# Swapping nanobody side chains against a Pontibacter DUF6438 protein

A surface made mostly of β-strands poses a mixed chemical problem. On the DUF6438 domain-containing protein from Pontibacter, aromatic rings lie among amides and charged groups, so a binder has to cover greasy patches while satisfying their polar neighbors. Here a nanobody takes on that surface. Every structure and outcome below is predicted by a model, not measured.

Target sequence: MGLSSCASKGVCQASGKSQPALPLLQFQKAPCYGACPAYEANIMQDGSITLISWGNIGIPENDTVQLCLPKQELQQLKTDLAALNYTSLVDAYLTQWTDRPSTYLTFYENGKVAKRVKHQEGGPASLVTFQQQLHEKLLKLVKQKTEQP

Starting nanobody: QVQLQESGGGLVQAGGSLRLSCATSTHLSRFAVVAWFRQAPGKEREFVAVLLRVTGGTDYANSVKNRFTISRDNAKNTVYLQMNSLKPEDTAVYYCAALRRILDYDDASTYDNWGQGTQVTVSS

Here is the predicted structure of the unmutated complex.
Amino acid sequence: MGLSSCASKGVCQASGKSQPALPLLQFQKAPCYGACPAYEANIMQDGSITLISWGNIGIPENDTVQLCLPKQELQQLKTDLAALNYTSLVDAYLTQWTDRPSTYLTFYENGKVAKRVKHQEGGPASLVTFQQQLHEKLLKLVKQKTEQP
Amino acid sequence: QVQLQESGGGLVQAGGSLRLSCATSTHLSRFAVVAWFRQAPGKEREFVAVLLRVTGGTDYANSVKNRFTISRDNAKNTVYLQMNSLKPEDTAVYYCAALRRILDYDDASTYDNWGQGTQVTVSS
Repeated sequence: MGLSSCASKGVCQASGKSQPALPLLQFQKAPCYGACPAYEANIMQDGSITLISWGNIGIPENDTVQLCLPKQELQQLKTDLAALNYTSLVDAYLTQWTDRPSTYLTFYENGKVAKRVKHQEGGPASLVTFQQQLHEKLLKLVKQKTEQP
Repeated sequence: QVQLQESGGGLVQAGGSLRLSCATSTHLSRFAVVAWFRQAPGKEREFVAVLLRVTGGTDYANSVKNRFTISRDNAKNTVYLQMNSLKPEDTAVYYCAALRRILDYDDASTYDNWGQGTQVTVSS
């Protein structure tokens, strides 16, 4: 019970402090008609992640998991976010097909929403690549968390 | 069924302040968002402010930025809207709304949990 030590990985250490880190990014995959992965991931400046399942990700719907980005991966995410240059994005990249799944990115400055981008189709290739890579990374972290001995 | 109850409305002169409260019948941790909307006579409900529960992030309509502040007290299951530098155009019925999951948080049509509203009247 108390024999397993919690190895520190990066800066995502639970503490008794009442002041959490400021948010870095929110990433949401909306539910679709069918079995698509759906969830809300809330990524904080310190690399901590609160992920809420909306289904089809190997965690029961409405359950929450706490994940952590190691320091190197957090720094890469921050670099990729800066390169994305969210001020150049439009608020929505929509398809005319109303049943297409949506992906949302919420960008923060000082705890306030600075930009929110809804994406279904199109837009810069860098945006599409960022969303796909983040999705894959988040699912990998969920799988690792649920498969720990 | 979640119950939402607004309070704190009233009559105030331009330049004054009011604090609205939204008390919920259940713990705030059960909501993904808590938002304020307002409806002036003859107009549709318009977005005012939102609190994103998990991040603590906030967003505001442009017309109220830097004048209004949304906050929470988890021990009291209450969300507040501090309204400073009030203008006659802020006159409206103010509603709070909450949902366990929301994507388009500034769109009133996506909410199905509303309080009954509290009147705010700003005189010149």

Residues are numbered sequentially along each chain, not by an antibody scheme. The nanobody initially engages the target through two of its binding loops, CDR2 and CDR3. Each trial alters the template, meaning the best design so far.

## Val54→Ala + Arg100→Lys

What does Val54→Ala + Arg100→Lys do, trimming CDR2 and exchanging basic residues in CDR3?

Prediction: Computed affinity is far lower, and the template stays. The binder's Val54 rests against target Asn42 and Thr50, whereas alanine reaches only Asn42. Neither residue at position 100 holds a steady contact, so the lost packing is the likelier cause, though the swaps are not separated.

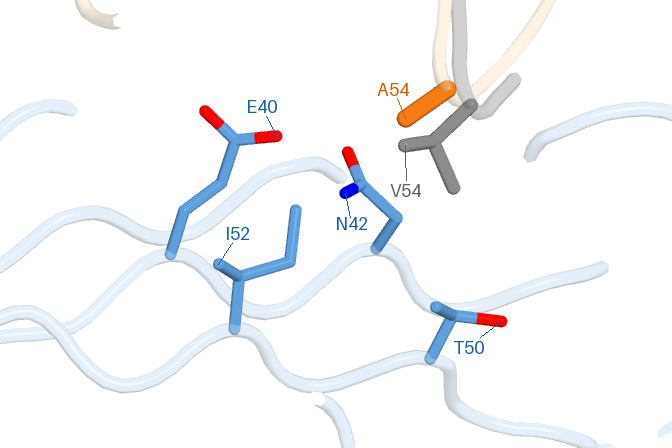
Val54→Ala, with the old side chain in gray, the new one in orange, and target Glu40, Asn42, Thr50 and Ile52 in blue. Only one of the repeated predictions is pictured each time, with dashes for its possible hydrogen bonds; the discussion ignores those that don't recur across predictions.

## Ile102→Pro

How does CDR3 take Ile102→Pro?

Prediction: The calculation favors it, and it becomes the template. Isoleucine only grazes target Gln28, but with proline the backbone hydrogen-bonds to target Gln28 and Arg116. Proline's ring may hold the loop in a shape suited to those bonds, outweighing the hydrogen bond lost between binder Arg101 and target Asn62.

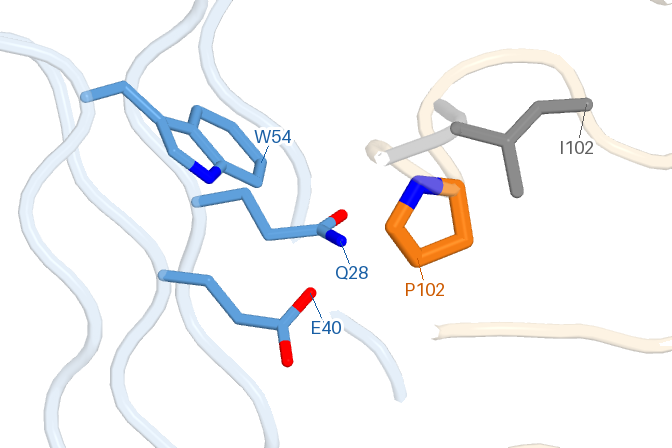
Ile102→Pro beside target Gln28, Glu40 and Trp54.

## Gly57→Tyr

What happens when Gly57→Tyr adds an aromatic ring to CDR2?

Prediction: The variant is far inferior by the score and is dropped. Glycine lightly brushes target Tyr108 and Gly111. With tyrosine, the model cannot place the nanobody reliably, perhaps because the loop needs glycine's small size or backbone freedom.

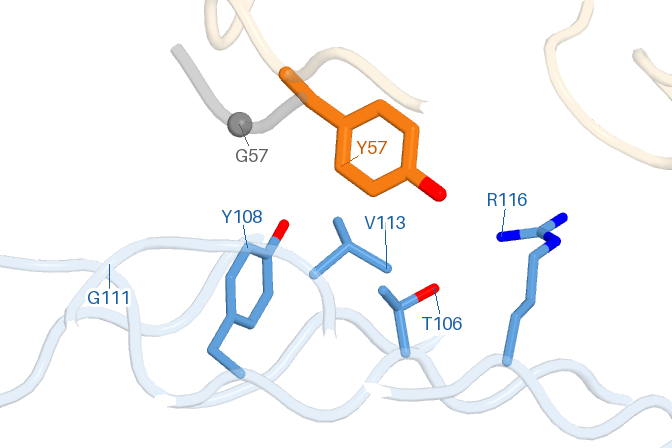
Gly57→Tyr near target Tyr108, Gly111 and Val113.

## Gly57→Arg

How does Gly57→Arg, a flexible, charged option at the same spot, compare?

Prediction: It is strongly disfavored, so glycine remains. Again, light contact with target Tyr108 and Gly111 gives way to an uncertain binding arrangement. Similar results from such different side chains point to bulk or backbone shape more than charge.

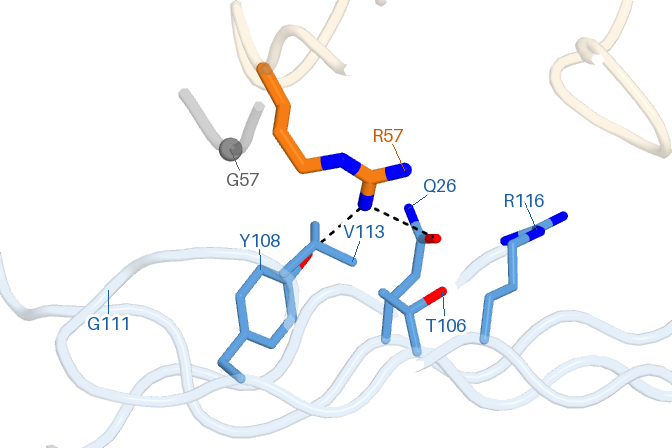
Gly57→Arg with target Gln26, Tyr108, Gly111 and Arg116.

## Leu103→Val

What comes of shortening a CDR3 side chain with Leu103→Val?

Prediction: Modelled affinity is much lower, and leucine is kept. Leucine spans target Gln28, Ala30, Trp54 and Tyr104. Valine retains the aromatic partners and the backbone bond to target Arg116, but seems too short for the rest. Binder Pro102 also loses its bond to Gln28, and new contacts from binder Arg101 to target Glu61 and Asn62 do not compensate.

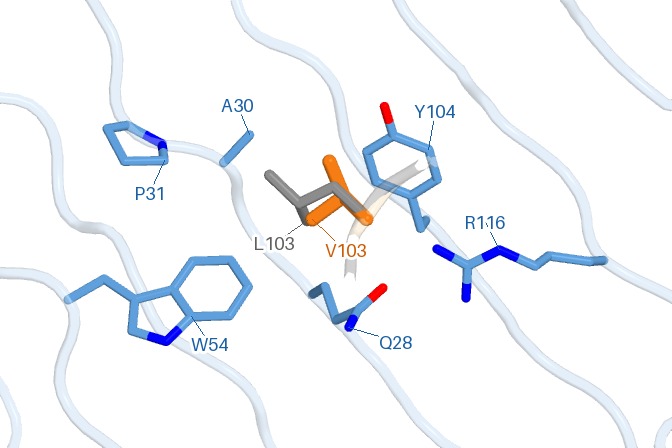
Leu103→Val among target Gln28, Ala30, Trp54 and Tyr104.

## Arg100→Ser + Leu103→Gln

How do the neutral polar side chains of Arg100→Ser + Leu103→Gln fare in CDR3?

Prediction: The pair is heavily disfavored and set aside. Glutamine gives up leucine's packing and merely skims target Tyr104 and Arg116, while binder Pro102 loses its bond to Arg116. Serine forfeits only a faint contact with target Asn62. Together with the valine result, this suggests that position 103 needs both reach and hydrophobicity, although serine may contribute to the loss.

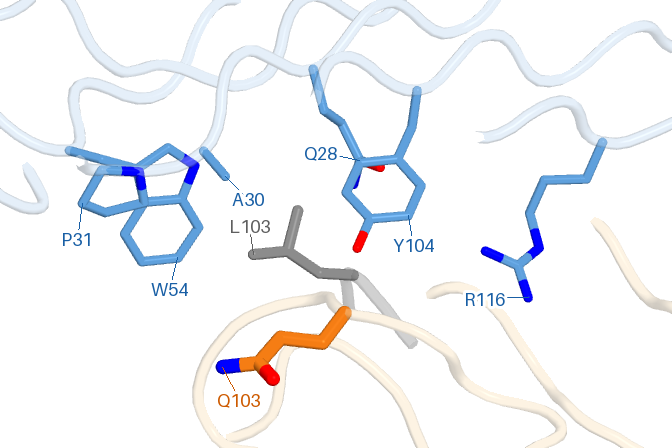
Leu103→Gln with target Gln28, Trp54, Tyr104 and Arg116.

## Val54→Ile

What does the extra carbon of Val54→Ile change in CDR2?

Prediction: Expected affinity is about the same, so the template keeps valine. Isoleucine preserves the contacts with target Asn42 and Thr50 and also reaches target Ile52. There appears to be room for it, but the added contact brings no clear benefit.

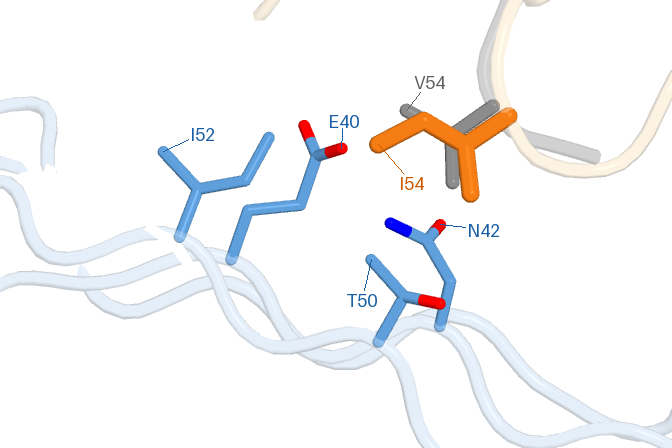
Val54→Ile beside target Asn42, Thr50 and Ile52.

## Val33→Ala + Leu52→Phe

Where does Val33→Ala + Leu52→Phe lead, with a smaller residue in CDR1 and a ring in CDR2?

Prediction: This design is superior by the score, and both swaps enter the template. Like leucine, phenylalanine lies against target Tyr108, and its flat ring may suit that aromatic partner better. The gain comes despite binder Thr55 losing its hydrogen bond to Tyr108. Position 33 has no lasting target contact before or after, but could act indirectly, so neither swap earns sole credit.

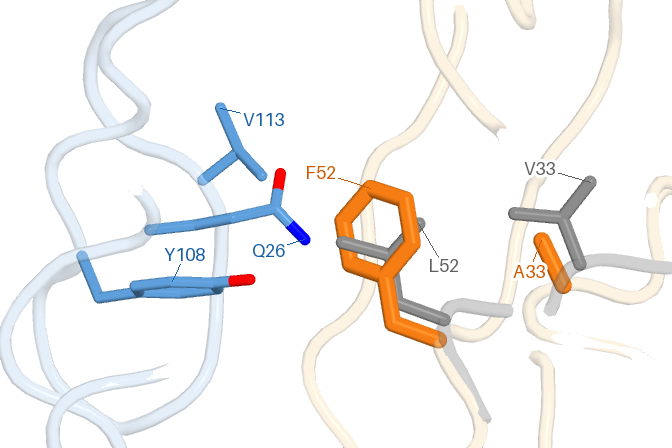
Val33→Ala + Leu52→Phe, shown with target Gln26, Tyr108 and Val113.

## Thr55→Ile + Asp104→Glu

What follows from Thr55→Ile + Asp104→Glu, which removes a CDR2 hydroxyl and lengthens a CDR3 acid?

Prediction: The calculation has no real preference, and the template is unchanged. Isoleucine keeps threonine's contacts with target Pro23 and Asn42, trading Met44 for Gln26 and Tyr108. Glutamate repeats what aspartate does: packing and hydrogen bonding with target Tyr104, and a salt bridge to target Lys118.

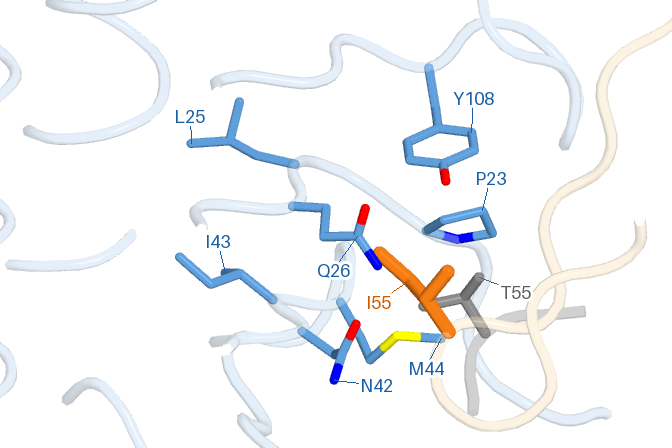
Thr55→Ile among target Pro23, Gln26, Asn42, Met44 and Tyr108.

## Phe52→Ile + Asp59→Asn

How does CDR2 respond to Phe52→Ile + Asp59→Asn?

Prediction: Computed affinity is far lower, and neither swap is kept. In the template, Phe52 meets target Tyr108 and Asp59 meets target Val113. The variant has no dependable placement, so its contacts cannot tell us whether the lost ring or the lost charge matters more.

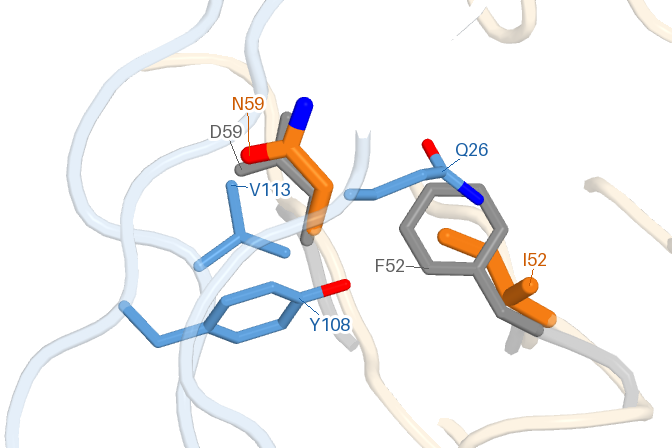
Phe52→Ile + Asp59→Asn near target Gln26, Tyr108 and Val113.

## Phe52→Trp

What about a larger ring, through Phe52→Trp?

Prediction: The calculation strongly disfavors it, leaving phenylalanine in place. Tryptophan touches target Gln26 and Val113 instead of Tyr108, while binder Arg101 picks up target Pro31. The fused rings may be too large to sit where phenylalanine does.

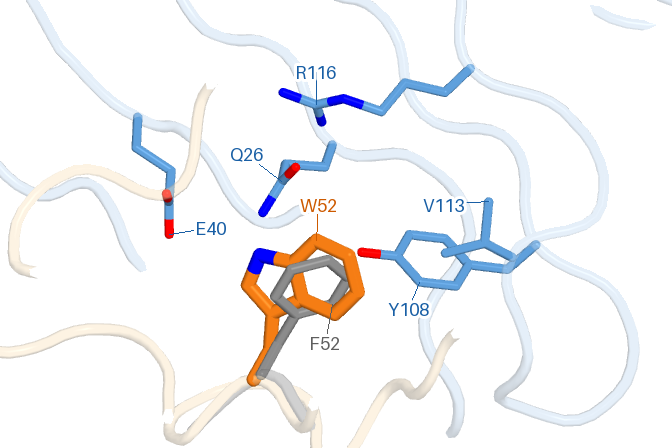
Phe52→Trp with target Gln26, Tyr108, Val113 and Arg116.

## Pro102→His

What is the effect of Pro102→His, which puts a polar ring in CDR3?

Prediction: Histidine is inferior by the score, so proline stays. The backbone bonds to target Gln28 and Arg116 persist, histidine adds packing and a hydrogen bond with target Gln26, and binder Tyr60 reaches target Lys112. These contacts do not explain the decline; losing proline's rigidity is one possibility.

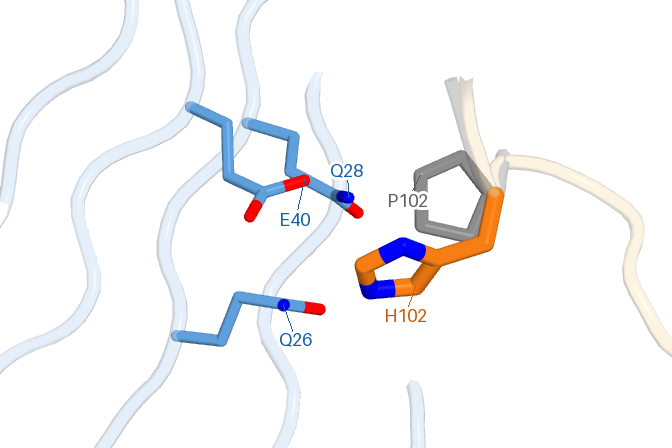
Pro102→His beside target Gln26, Gln28 and Glu40.

## Val54→Ile + Gly56→Ile

How does a greasier CDR2 perform, with Val54→Ile + Gly56→Ile?

Prediction: Modelled affinity is much lower, and the pair is discarded. The binder's Ile54 again adds target Ile52 to its partners, while position 56 stays at the fringe of target Gly111. Because Val54→Ile alone is neutral on an earlier template, suspicion falls on Gly56→Ile, whose branched side chain may strain the loop.

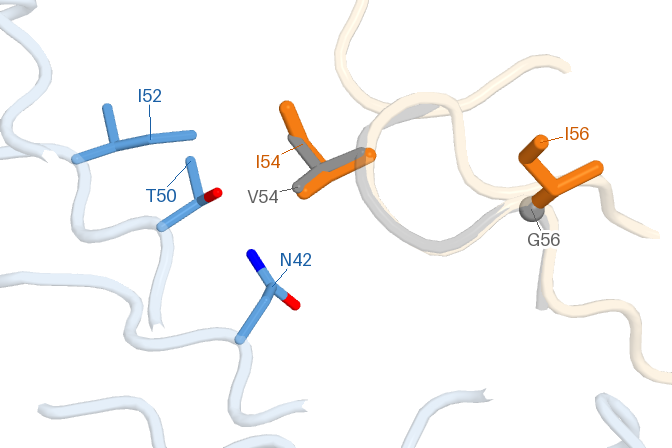
Val54→Ile + Gly56→Ile with target Asn42, Thr50 and Ile52.

## Gly57→Thr

What does Gly57→Thr, a compact addition to CDR2, bring?

Prediction: It is disfavored, and the template holds. Threonine settles against target Pro23 and Tyr108, making firmer contact than glycine. However, neighboring binder Thr58 loses its backbone hydrogen bonds to target Gly111 and Val113. Glycine probably allows the conformation that this pairing needs, which would also fit the tyrosine and arginine results.

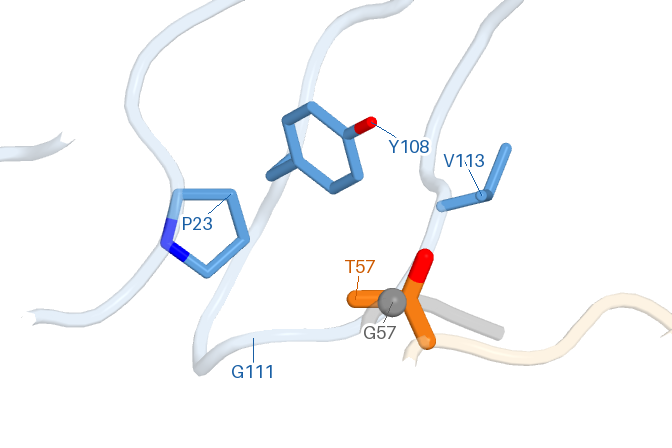
Gly57→Thr among target Pro23, Tyr108, Gly111 and Val113.

## Thr55→Ser + Asp104→Glu

How does Thr55→Ser + Asp104→Glu fare, pairing a smaller CDR2 residue with the longer CDR3 acid?

Prediction: Expected affinity is higher, and both swaps join the template. Serine keeps threonine's contacts with target Pro23, Asn42 and Met44, and glutamate keeps aspartate's with target Tyr104 and Lys118. Tyr60, in the nanobody framework, gains contact with target Lys112.

The earlier Thr55→Ile + Asp104→Glu trial suggests that serine suits position 55 better than isoleucine when glutamate is present. It does not show which swap drives the gain, and the nearly unchanged contacts explain little.

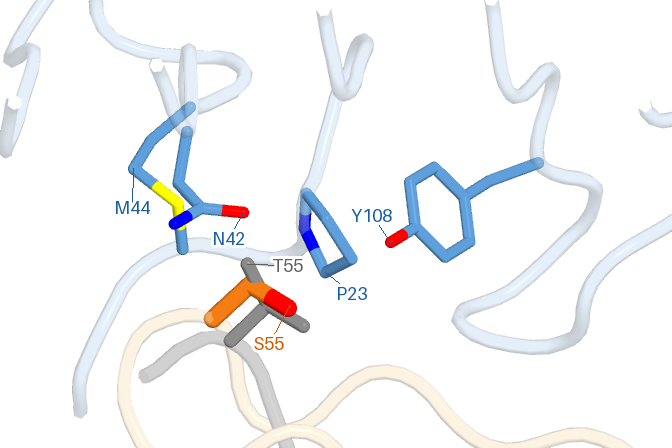
Thr55→Ser beside target Pro23, Asn42, Met44 and Tyr108.

## Phe52→Tyr

What happens when Phe52→Tyr adds a hydroxyl to the CDR2 ring?

Prediction: Tyrosine is inferior by the score and is not adopted. It stays against target Tyr108, meets Gln26 and hydrogen-bonds to Gln26 and Arg116, but loses the contact that phenylalanine now has with target Val113. The new bonds may not repay that loss and the cost of stripping water from the hydroxyl.

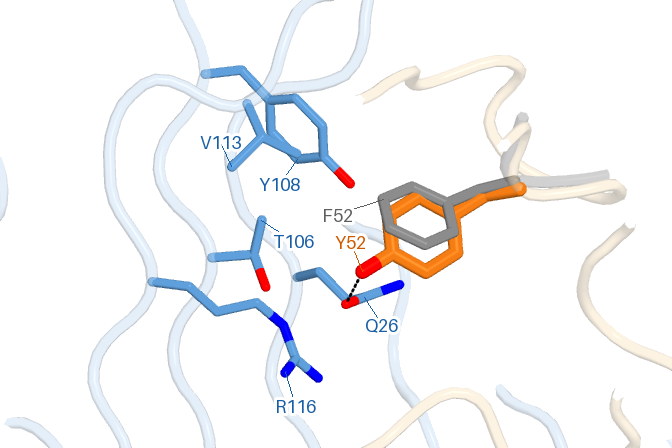
Phe52→Tyr with target Gln26, Tyr108, Val113 and Arg116.

## The resulting design

The best design carries Val33→Ala + Leu52→Phe + Thr55→Ser + Ile102→Pro + Asp104→Glu. Its predicted affinity is far higher than the starting nanobody's, and its interface is modelled with confidence.

Final nanobody: QVQLQESGGGLVQAGGSLRLSCATSTHLSRFAAVAWFRQAPGKEREFVAVLFRVSGGTDYANSVKNRFTISRDNAKNTVYLQMNSLKPEDTAVYYCAALRRPLEYDDASTYDNWGQGTQVTVSS

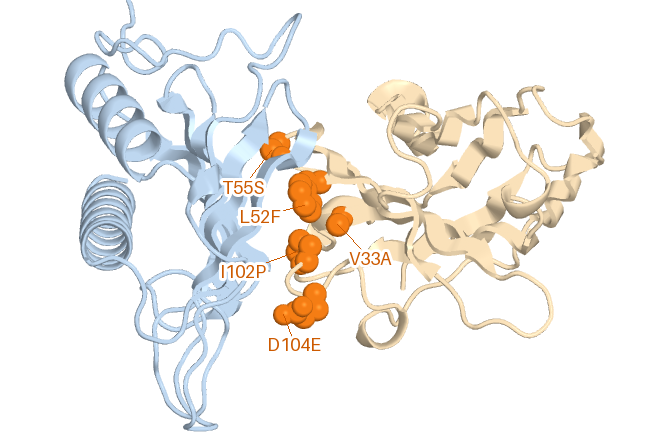
The final complex, with the target in pale blue, the binder in pale orange and the side chains that differ from the start as orange spheres.

## What this target wants from a binder

In CDR3, the predictions favor proline at 102, with its backbone bonded to target Gln28 and Arg116, and leucine at 103, reaching across target Gln28, Ala30, Trp54 and Tyr104. Either acid at 104 pairs with target Lys118. Binder Arg101 meets target Trp54 and Glu61, and binder Tyr105 leans on target Arg116, though no trial varies those two positions.

In CDR2, they favor phenylalanine at 52 against target Tyr108 and Val113, and valine or isoleucine at 54 over target Asn42 and Thr50. Serine does well at 55 alongside binder Glu104. Glycines are preferred at 56 and 57, next to where binder Thr58 pairs with the target backbone.

The calculations argue against replacing those glycines or Pro102, shortening Leu103, or enlarging Phe52. Paired swaps also cast doubt on alanine at 54, isoleucine at 52 and glutamine at 103. Extra contacts alone are a poor guide here: several variants gain them with no rise in predicted affinity.